Researcher: The target is a HIRAN domain-containing protein from Gammaproteobacteria: MLLQESPLAGYQYHRAPGIWQFLQIGETLRLRREPANRYDRNAISVWFKNEHLGYVPRSENRTLAQMMDRGELLEGRIVRLLEDDNPWRRIRFSVFLST

The starting antibody Fv, numbered sequentially along each chain, is: VH: QVQLQQSGAELVKPGASVKLSCKASGYTFTGYIMYWVKQRPGQGLEWIGEIYPYPDKTNFNEKFKSKATLTVDKSSSTAYMQLSSLTSEDSAVYYCTRKGKTEYWGQGTLVTVSA VL: DIQMTQSPASLSVSVGETVTITCRASENIDNYLAWYQQKQGKSPQLLVYAASRLADGVPSRFSGSGSGTQYSLKINSLQSEDFGSYYCQHMYEFPYTFGGGTKLEIK

Predicted structure:
Amino acid sequence: MLLQESPLAGYQYHRAPGIWQFLQIGETLRLRREPANRYDRNAISVWFKNEHLGYVPRSENRTLAQMMDRGELLEGRIVRLLEDDNPWRRIRFSVFLST
Amino acid sequence: QVQLQQSGAELVKPGASVKLSCKASGYTFTGYIMYWVKQRPGQGLEWIGEIYPYPDKTNFNEKFKSKATLTVDKSSSTAYMQLSSLTSEDSAVYYCTRKGKTEYWGQGTLVTVSA
Amino acid sequence: DIQMTQSPASLSVSVGETVTITCRASENIDNYLAWYQQKQGKSPQLLVYAASRLADGVPSRFSGSGSGTQYSLKINSLQSEDFGSYYCQHMYEFPYTFGGGTKLEIK
Repeated sequence: MLLQESPLAGYQYHRAPGIWQFLQIGETLRLRREPANRYDRNAISVWFKNEHLGYVPRSENRTLAQMMDRGELLEGRIVRLLEDDNPWRRIRFSVFLST
Repeated sequence: QVQLQQSGAELVKPGASVKLSCKASGYTFTGYIMYWVKQRPGQGLEWIGEIYPYPDKTNFNEKFKSKATLTVDKSSSTAYMQLSSLTSEDSAVYYCTRKGKTEYWGQGTLVTVSA
Repeated sequence: DIQMTQSPASLSVSVGETVTITCRASENIDNYLAWYQQKQGKSPQLLVYAASRLADGVPSRFSGSGSGTQYSLKINSLQSEDFGSYYCQHMYEFPYTFGGGTKLEIK
């Protein structure tokens, strides 16, 4: 079940620029809860295989974090890749409730 | 059109340092990782490391971590690699390359270390 | 470090022949593999990324395949402009090591 579509936060600070050519639309992303994050207790990191790409935006993560904290299994999927000058526009992903 | 223009050949003495430049044009410099690659004459390629022009994050091949220093000047869209304590093993062609959907390579800079 | 064993080291072939170059990784690299062509006196050029995807502008006579630890570059119907050196590189984890190279010469 589709829950939301979000831009990737923090693109330029993590691994996406280094592995850009390996990212494809439709690829599965893993979501990891970071409840101990000093800057955002609702933080959810976004991963492609073993590479940390960035985060679910802080403004959009509260409901997802609550779902994950109660044991709901969420996954992501790349829906847009664009070599835009604005790093916020480079990657968009959907978040789904796994069955 | 994306271009990476590298600095000219260097003839240097053992023990010295050299700073190579890679001038980027035709794209948003801060949007892409820059790699540096070494090629000794008649030999293969070695990955030295990478730099994010913003926020100046670097990752190195451990072999080169004490040999090479990677920096950028965002205002001139230029990446730099400084090689220190030069030996004959450092004689090589050095390339910069911009990663992305399309890869662009500089023309290479020959460094020759000779007494 | 992940070692990339590339073979053959050199190959002498005629125009029109089909060539296969192989690269073996010392551990699984999960298709984080690229192939480069370097003509004498020139910078390397990307041919294949993600093991099997052709870079823009690369002729369809080139193809990449493989998975896990075993990868191949195939050149169908070799052209005179295809001679030079070929390298694989993994990008699975630091450092991003290259194979030893394959020199492709015209017979």

Modeller: All structures and binding effects here are computed rather than measured, and they may be mistaken.

Researcher: Take phenylalanine in place of heavy Tyr32, isoleucine in place of heavy Pro55, lysine in place of heavy Gly100 and lysine in place of light Phe94. Is that expected to enhance or reduce affinity?

Modeller: It is expected to reduce it greatly, so the starting design remains the incumbent. Originally, heavy Pro55 rests against target Tyr13 and light Phe94 against target Arg15. Heavy Tyr32 grazes target Glu83, as does heavy Gly100, which also brushes target Trp20 and Gln21. The mutant has no reliable placement. Lysine might crowd the glycine's space or repel target Arg15, but no single edit can be blamed.

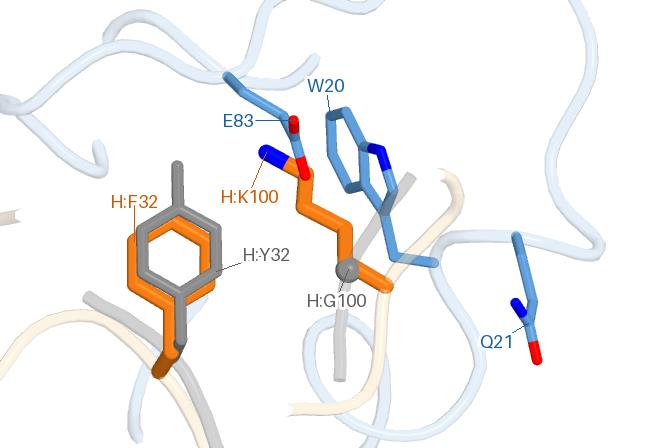
Lysine in place of heavy Gly100 and phenylalanine in place of heavy Tyr32, overlaid on the earlier pose near target Trp20, Gln21 and Glu83, with old side chains gray, new ones orange and target residues blue. Throughout, dashed lines are the polar contacts of just the one model drawn; a bond that most other predictions lack is treated as absent in the text.

Researcher: Is binding enhanced by aspartate in place of heavy Gly31, together with serine in place of light Asp30?

Modeller: No, predicted binding is greatly diminished, and both are dropped. The backbone of heavy Gly31 hydrogen-bonds to target Arg90, while light Asp30 forms a salt bridge and a backbone hydrogen bond with target Lys49. The mutant's position is too uncertain to read contacts. Serine gives up a charge pairing, and the new aspartate may sit poorly near target Asp85.

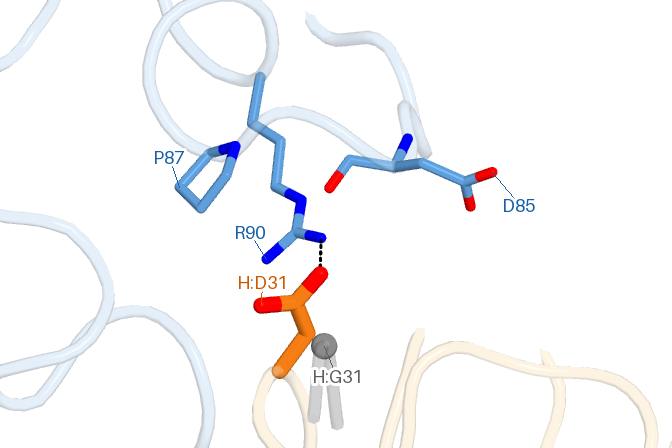
Aspartate in place of heavy Gly31, with target Asp85, Pro87 and Arg90.

Researcher: Would lysine in place of light Tyr96 hurt the binder's grip?

Modeller: Yes, it is predicted to weaken binding, so tyrosine stays. This CDR-L3 residue hydrogen-bonds to target Arg15, and the mutant finds no dependable pose. Replacing an arginine's partner with another positive charge probably trades attraction for repulsion.

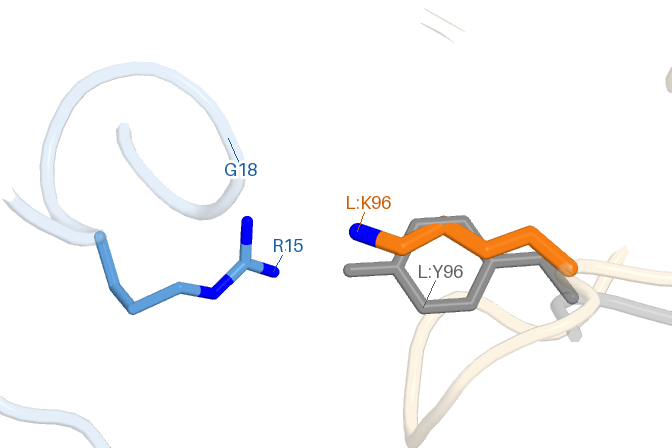
Lysine in place of light Tyr96, with target Arg15 and Gly18.

Researcher: Quick check on tryptophan in place of heavy Pro55: gain, loss or wash?

Modeller: A predicted gain, making this the incumbent. Tryptophan keeps this CDR-H2 position against target Tyr13 and adds a hydrogen bond to the backbone of target Gln12. Meanwhile, heavy Tyr52 loses its bond to the target His14 backbone, and heavy Tyr54 its bond to target Tyr13. The new contact may compensate, or the loop may simply sit better without proline.

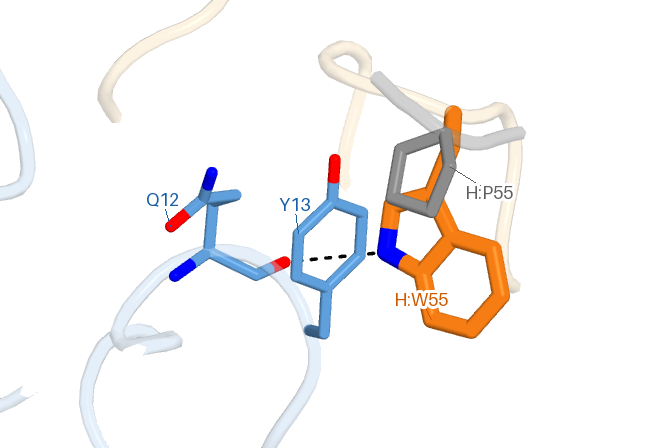
Tryptophan in place of heavy Pro55, with target Gln12 and Tyr13.

Researcher: Are aspartate in place of heavy Asn59 and tryptophan in place of light Phe94 expected to raise or lower affinity?

Modeller: They are expected to lower it sharply, and neither is kept. Heavy Asn59 only skims target Arg15, while light Phe94 lies against it. An acid and a broad ring can both suit arginine, yet this mutant cannot be placed with confidence. Crowding is possible, though the two effects cannot be separated.

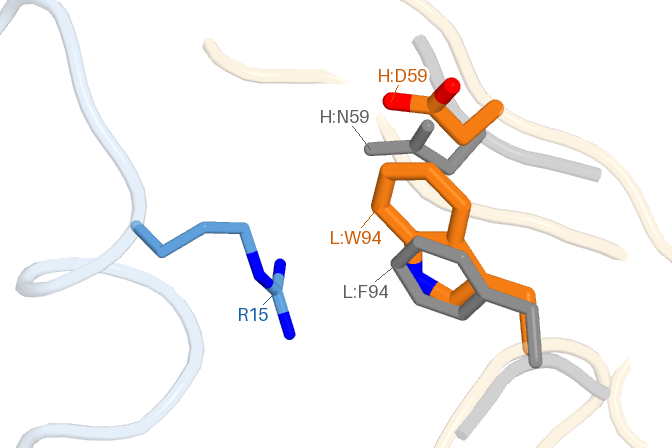
Tryptophan in place of light Phe94 and aspartate in place of heavy Asn59, with target Arg15.

Researcher: Does alanine in place of heavy Glu103 enhance binding?

Modeller: No, it diminishes predicted binding, and the incumbent stands. This CDR-H3 glutamate hydrogen-bonds to target Gln21, whereas alanine makes no lasting contact. Heavy Lys101 now leans on that glutamine but loses its backbone bond to target Glu83, and the salt bridge from heavy Glu50 to target Arg15 disappears. The glutamate may help position the loop as well as bind.

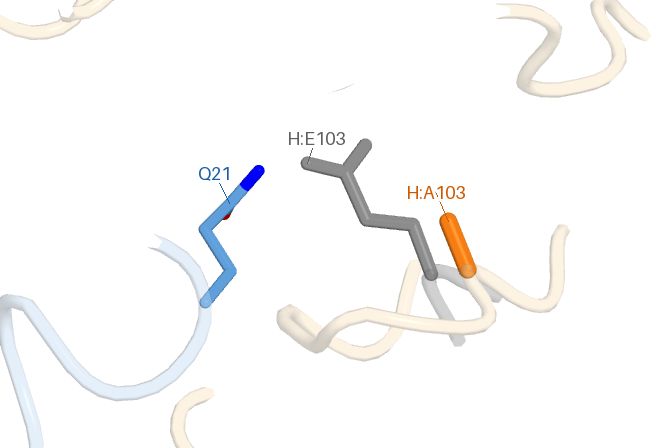
Alanine in place of heavy Glu103, with target Gln21.

Researcher: Would tryptophan in place of heavy Tyr32, plus phenylalanine in place of light Tyr32, hurt the grip?

Modeller: No, the pair is predicted to improve it and joins the incumbent. The heavy tyrosine touches target Glu83, and the larger tryptophan reaches target Trp20 too. The light phenylalanine retains the contacts with target Phe22, Phe48 and Lys49, so the hydroxyl looks dispensable. Heavy Gly100 gains a backbone bond to target Gln21, while heavy Lys101 loses its bond to target Glu83. Broader aromatic contact may help, but the credit belongs to the pair.

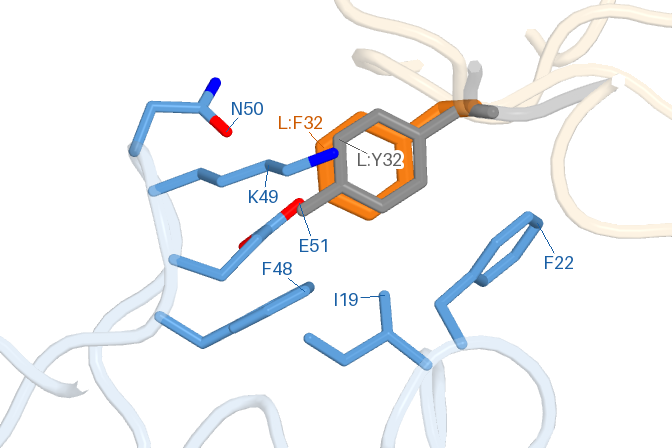
Phenylalanine in place of light Tyr32, with target Ile19, Phe22, Phe48, Lys49, Asn50 and Glu51.

Researcher: Tyrosine in place of heavy Trp32, with serine in place of light Asp30: gain, loss or wash?

Modeller: A predicted loss, so both are discarded. Tyrosine gives up target Trp20 and only grazes target Glu83 and Arg90. Serine keeps the backbone bond to target Lys49 but no longer nestles against it. Heavy Gly100 also loses its bond to target Gln21, though heavy Lys101 regains target Glu83. This fits a preference for tryptophan, but serine could be responsible too.

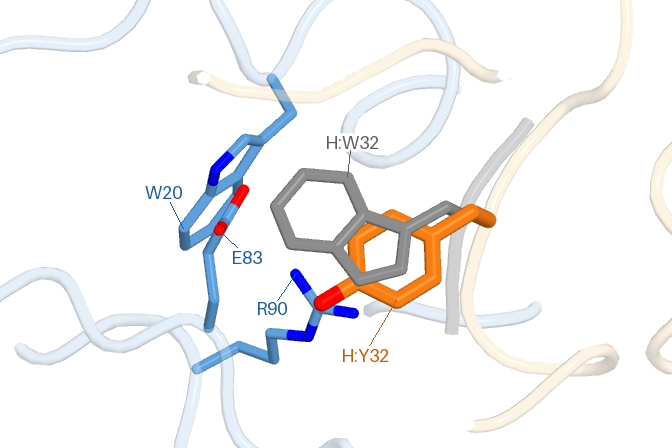
Tyrosine in place of heavy Trp32, with target Trp20, Glu83 and Arg90.

Researcher: Consider leucine in place of heavy Gly31, tyrosine in place of heavy Ile33, phenylalanine in place of heavy Tyr54 and leucine in place of light Tyr49. Is the expected effect on affinity enhancing or reducing?

Modeller: It is expected to be enhancing, and all four carry forward. In CDR-H1, Leu31 settles against target Asp85 and Arg90, where glycine scarcely reached the arginine. Heavy Tyr33 keeps isoleucine's contacts with target Pro17 and Gly18 and adds a hydrogen bond to target Arg15. Heavy Phe54 stays by target Gln12 but exchanges target Pro87 for Tyr13. Light Leu49, in the framework, touches target Phe22 as well as Gln21.

Nearby, heavy Tyr35 gains a bond to the target Gly18 backbone, and heavy Tyr52 takes over the target Gln12 backbone bond from heavy Trp55. A closer fit seems likely, though this mutant isolates no edit.

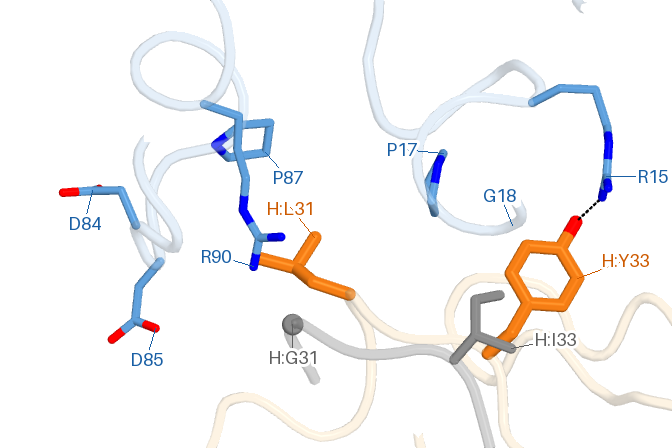
Leucine in place of heavy Gly31 and tyrosine in place of heavy Ile33, with target Arg15, Pro17, Gly18, Asp85 and Arg90.

Researcher: Is binding enhanced by glycine in place of light Phe94?

Modeller: Yes, predicted binding is enhanced, and this becomes the incumbent. The phenylalanine by now only brushes target Arg15, and glycine makes no persistent contact. Light Phe32 gains target Ile19, but heavy Glu50 loses its salt bridge to target Arg15, and light Tyr92 a backbone bond to target Asn50. The contacts do not readily explain the gain. Less bulk may let CDR-L3 settle, which would fit the poor showing of the mutants carrying lysine or tryptophan here.

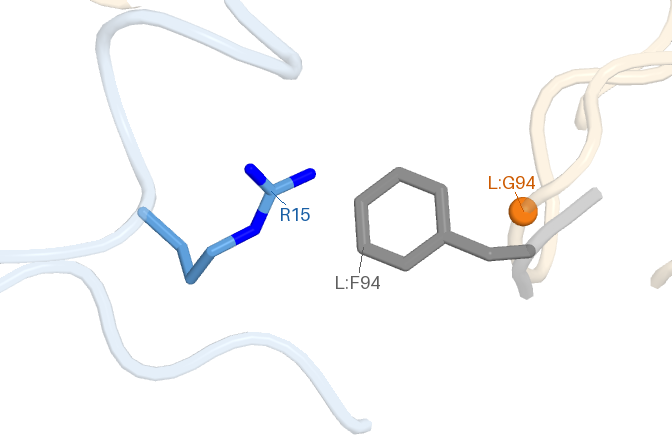
Glycine in place of light Phe94, with target Arg15.

Researcher: Would valine in place of heavy Tyr33 hurt the grip?

Modeller: Yes, it is predicted to weaken binding severely, so tyrosine stays. Valine still touches target Pro17 and Gly18 but cannot hydrogen-bond to target Arg15. Heavy Tyr52 switches to that arginine and abandons target Gln12, while light Phe32 loses target Ile19. Tyrosine's reach and hydroxyl appear to hold this region in register.

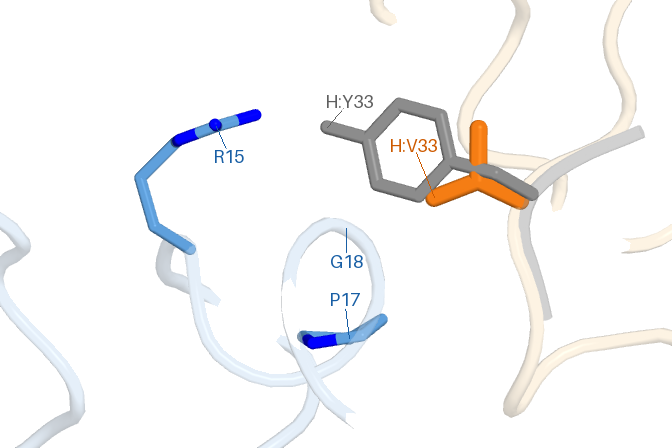
Valine in place of heavy Tyr33, with target Arg15, Pro17 and Gly18.

Researcher: And phenylalanine in place of heavy Tyr52: gain, loss or wash?

Modeller: A predicted wash, leaving the incumbent unchanged. The ring still lies against target Gln12 and Pro17. Its hydrogen bond to the target Gln12 backbone goes, but heavy Trp55 picks one up, which may explain why the hydroxyl is not missed.

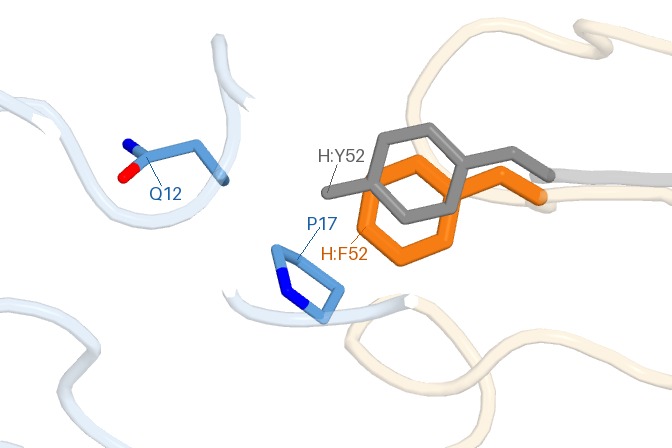
Phenylalanine in place of heavy Tyr52, with target Gln12 and Pro17.

Researcher: Is glycine in place of heavy Leu31 expected to enhance or reduce affinity?

Modeller: It is expected to reduce it, so leucine is retained. Leucine spans target Asp85, Pro87 and Arg90, whereas glycine offers only a backbone bond to target Tyr11. Heavy Trp32 gains contacts with target Tyr11 and Pro17, but heavy Gly100 loses its bond to target Gln21. Leucine probably earns its place by covering the proline and the nonpolar parts of the charged residues.

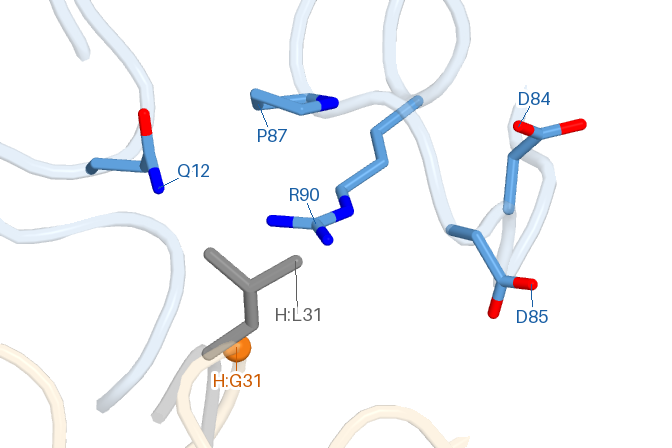
Glycine in place of heavy Leu31, with target Asp85, Pro87 and Arg90.

Researcher: Does asparagine in place of heavy Trp55 enhance binding?

Modeller: No, predicted binding is essentially unaltered, and tryptophan stays. Its contact with target Tyr13 vanishes, and asparagine supplies no stable replacement. Perhaps the earlier gain came from removing proline, or the ring matters less now that its neighbours have changed.

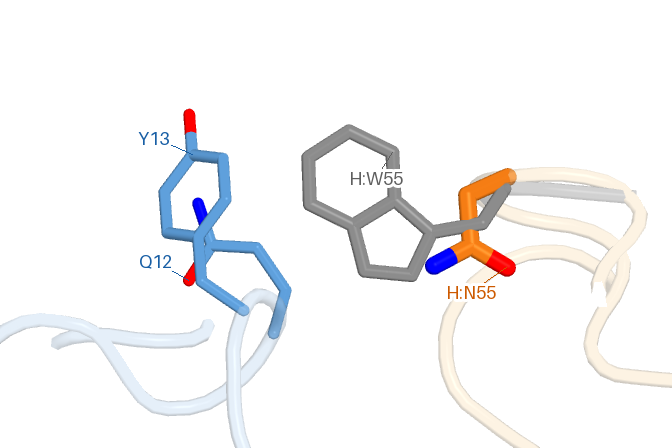
Asparagine in place of heavy Trp55, with target Gln12 and Tyr13.

Researcher: Would tyrosine in place of heavy Phe54 hurt the grip?

Modeller: No, predicted binding holds steady, and the incumbent keeps phenylalanine. Either ring rests against target Gln12 and Tyr13, and the hydroxyl adds no bond. This edit therefore probably contributed little to the earlier four-edit gain.

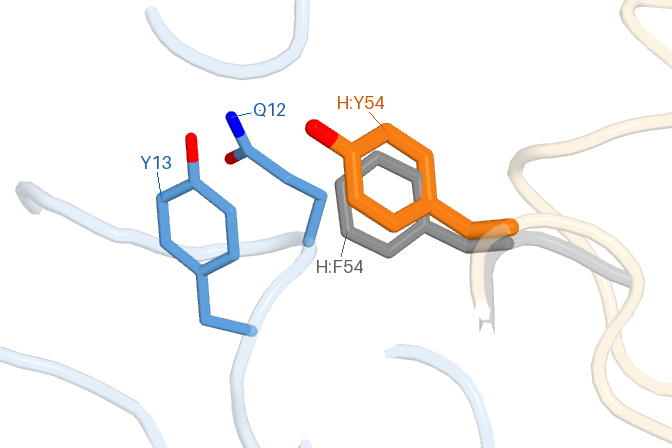
Tyrosine in place of heavy Phe54, with target Gln12 and Tyr13.

Researcher: Valine in place of heavy Tyr35: gain, loss or wash?

Modeller: A predicted loss, so it is not adopted. This CDR-H1 tyrosine hydrogen-bonds to the backbone of target Gly18. Valine is short and has no polar tip, which probably explains why it falls out of contact.

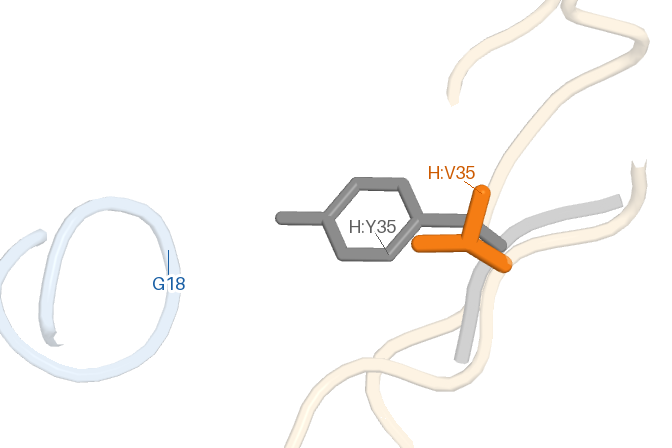
Valine in place of heavy Tyr35, with target Gly18.

Researcher: Which design comes out best overall?

Modeller: The incumbent, which is predicted to bind far better than the start, with a confidently modelled interface. Its edits give it heavy Leu31, Trp32, Tyr33, Phe54 and Trp55, and light Phe32, Leu49 and Gly94.

Its sequence is: VH: QVQLQQSGAELVKPGASVKLSCKASGYTFTLWYMYWVKQRPGQGLEWIGEIYPFWDKTNFNEKFKSKATLTVDKSSSTAYMQLSSLTSEDSAVYYCTRKGKTEYWGQGTLVTVSA VL: DIQMTQSPASLSVSVGETVTITCRASENIDNFLAWYQQKQGKSPQLLVLAASRLADGVPSRFSGSGSGTQYSLKINSLQSEDFGSYYCQHMYEGPYTFGGGTKLEIK

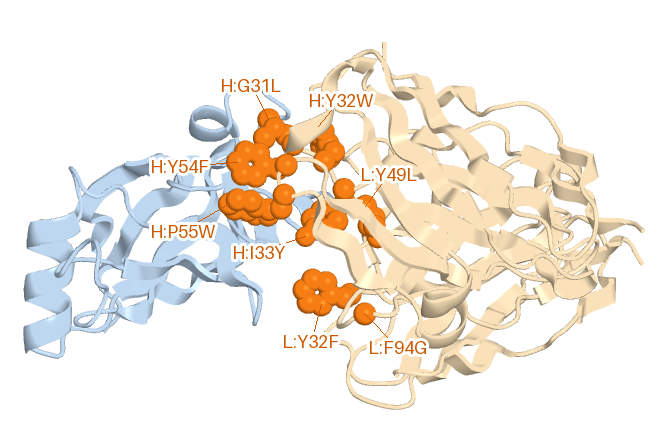
The whole final complex, with the target pale blue, the binder pale orange and side chains that differ from the start as orange spheres.

Researcher: What does this target want from a binder?

Modeller: The predictions favor long side chains with hydrogen-bonding tips along target Arg15 to Gln21. Heavy Tyr33 and light Tyr96 serve target Arg15, heavy Tyr35 reaches the target Gly18 backbone, and heavy Glu103 holds target Gln21. They also favor leucine at heavy 31, over target Pro87 and Arg90, and no side chain at light 94.

With less certainty, since these were only changed in combination, they favor tryptophan at heavy 32 beside target Trp20, nonpolar side chains at light 32 and 49 around target Phe22, and aspartate at light 30 by target Lys49. Heavy 52 and 54 accept either phenylalanine or tyrosine, and heavy 55 tolerates asparagine as well as tryptophan.

They argue against shortening heavy 31, 33, 35 or 103, putting bulk at light 94, or aiming a positive charge at target Arg15.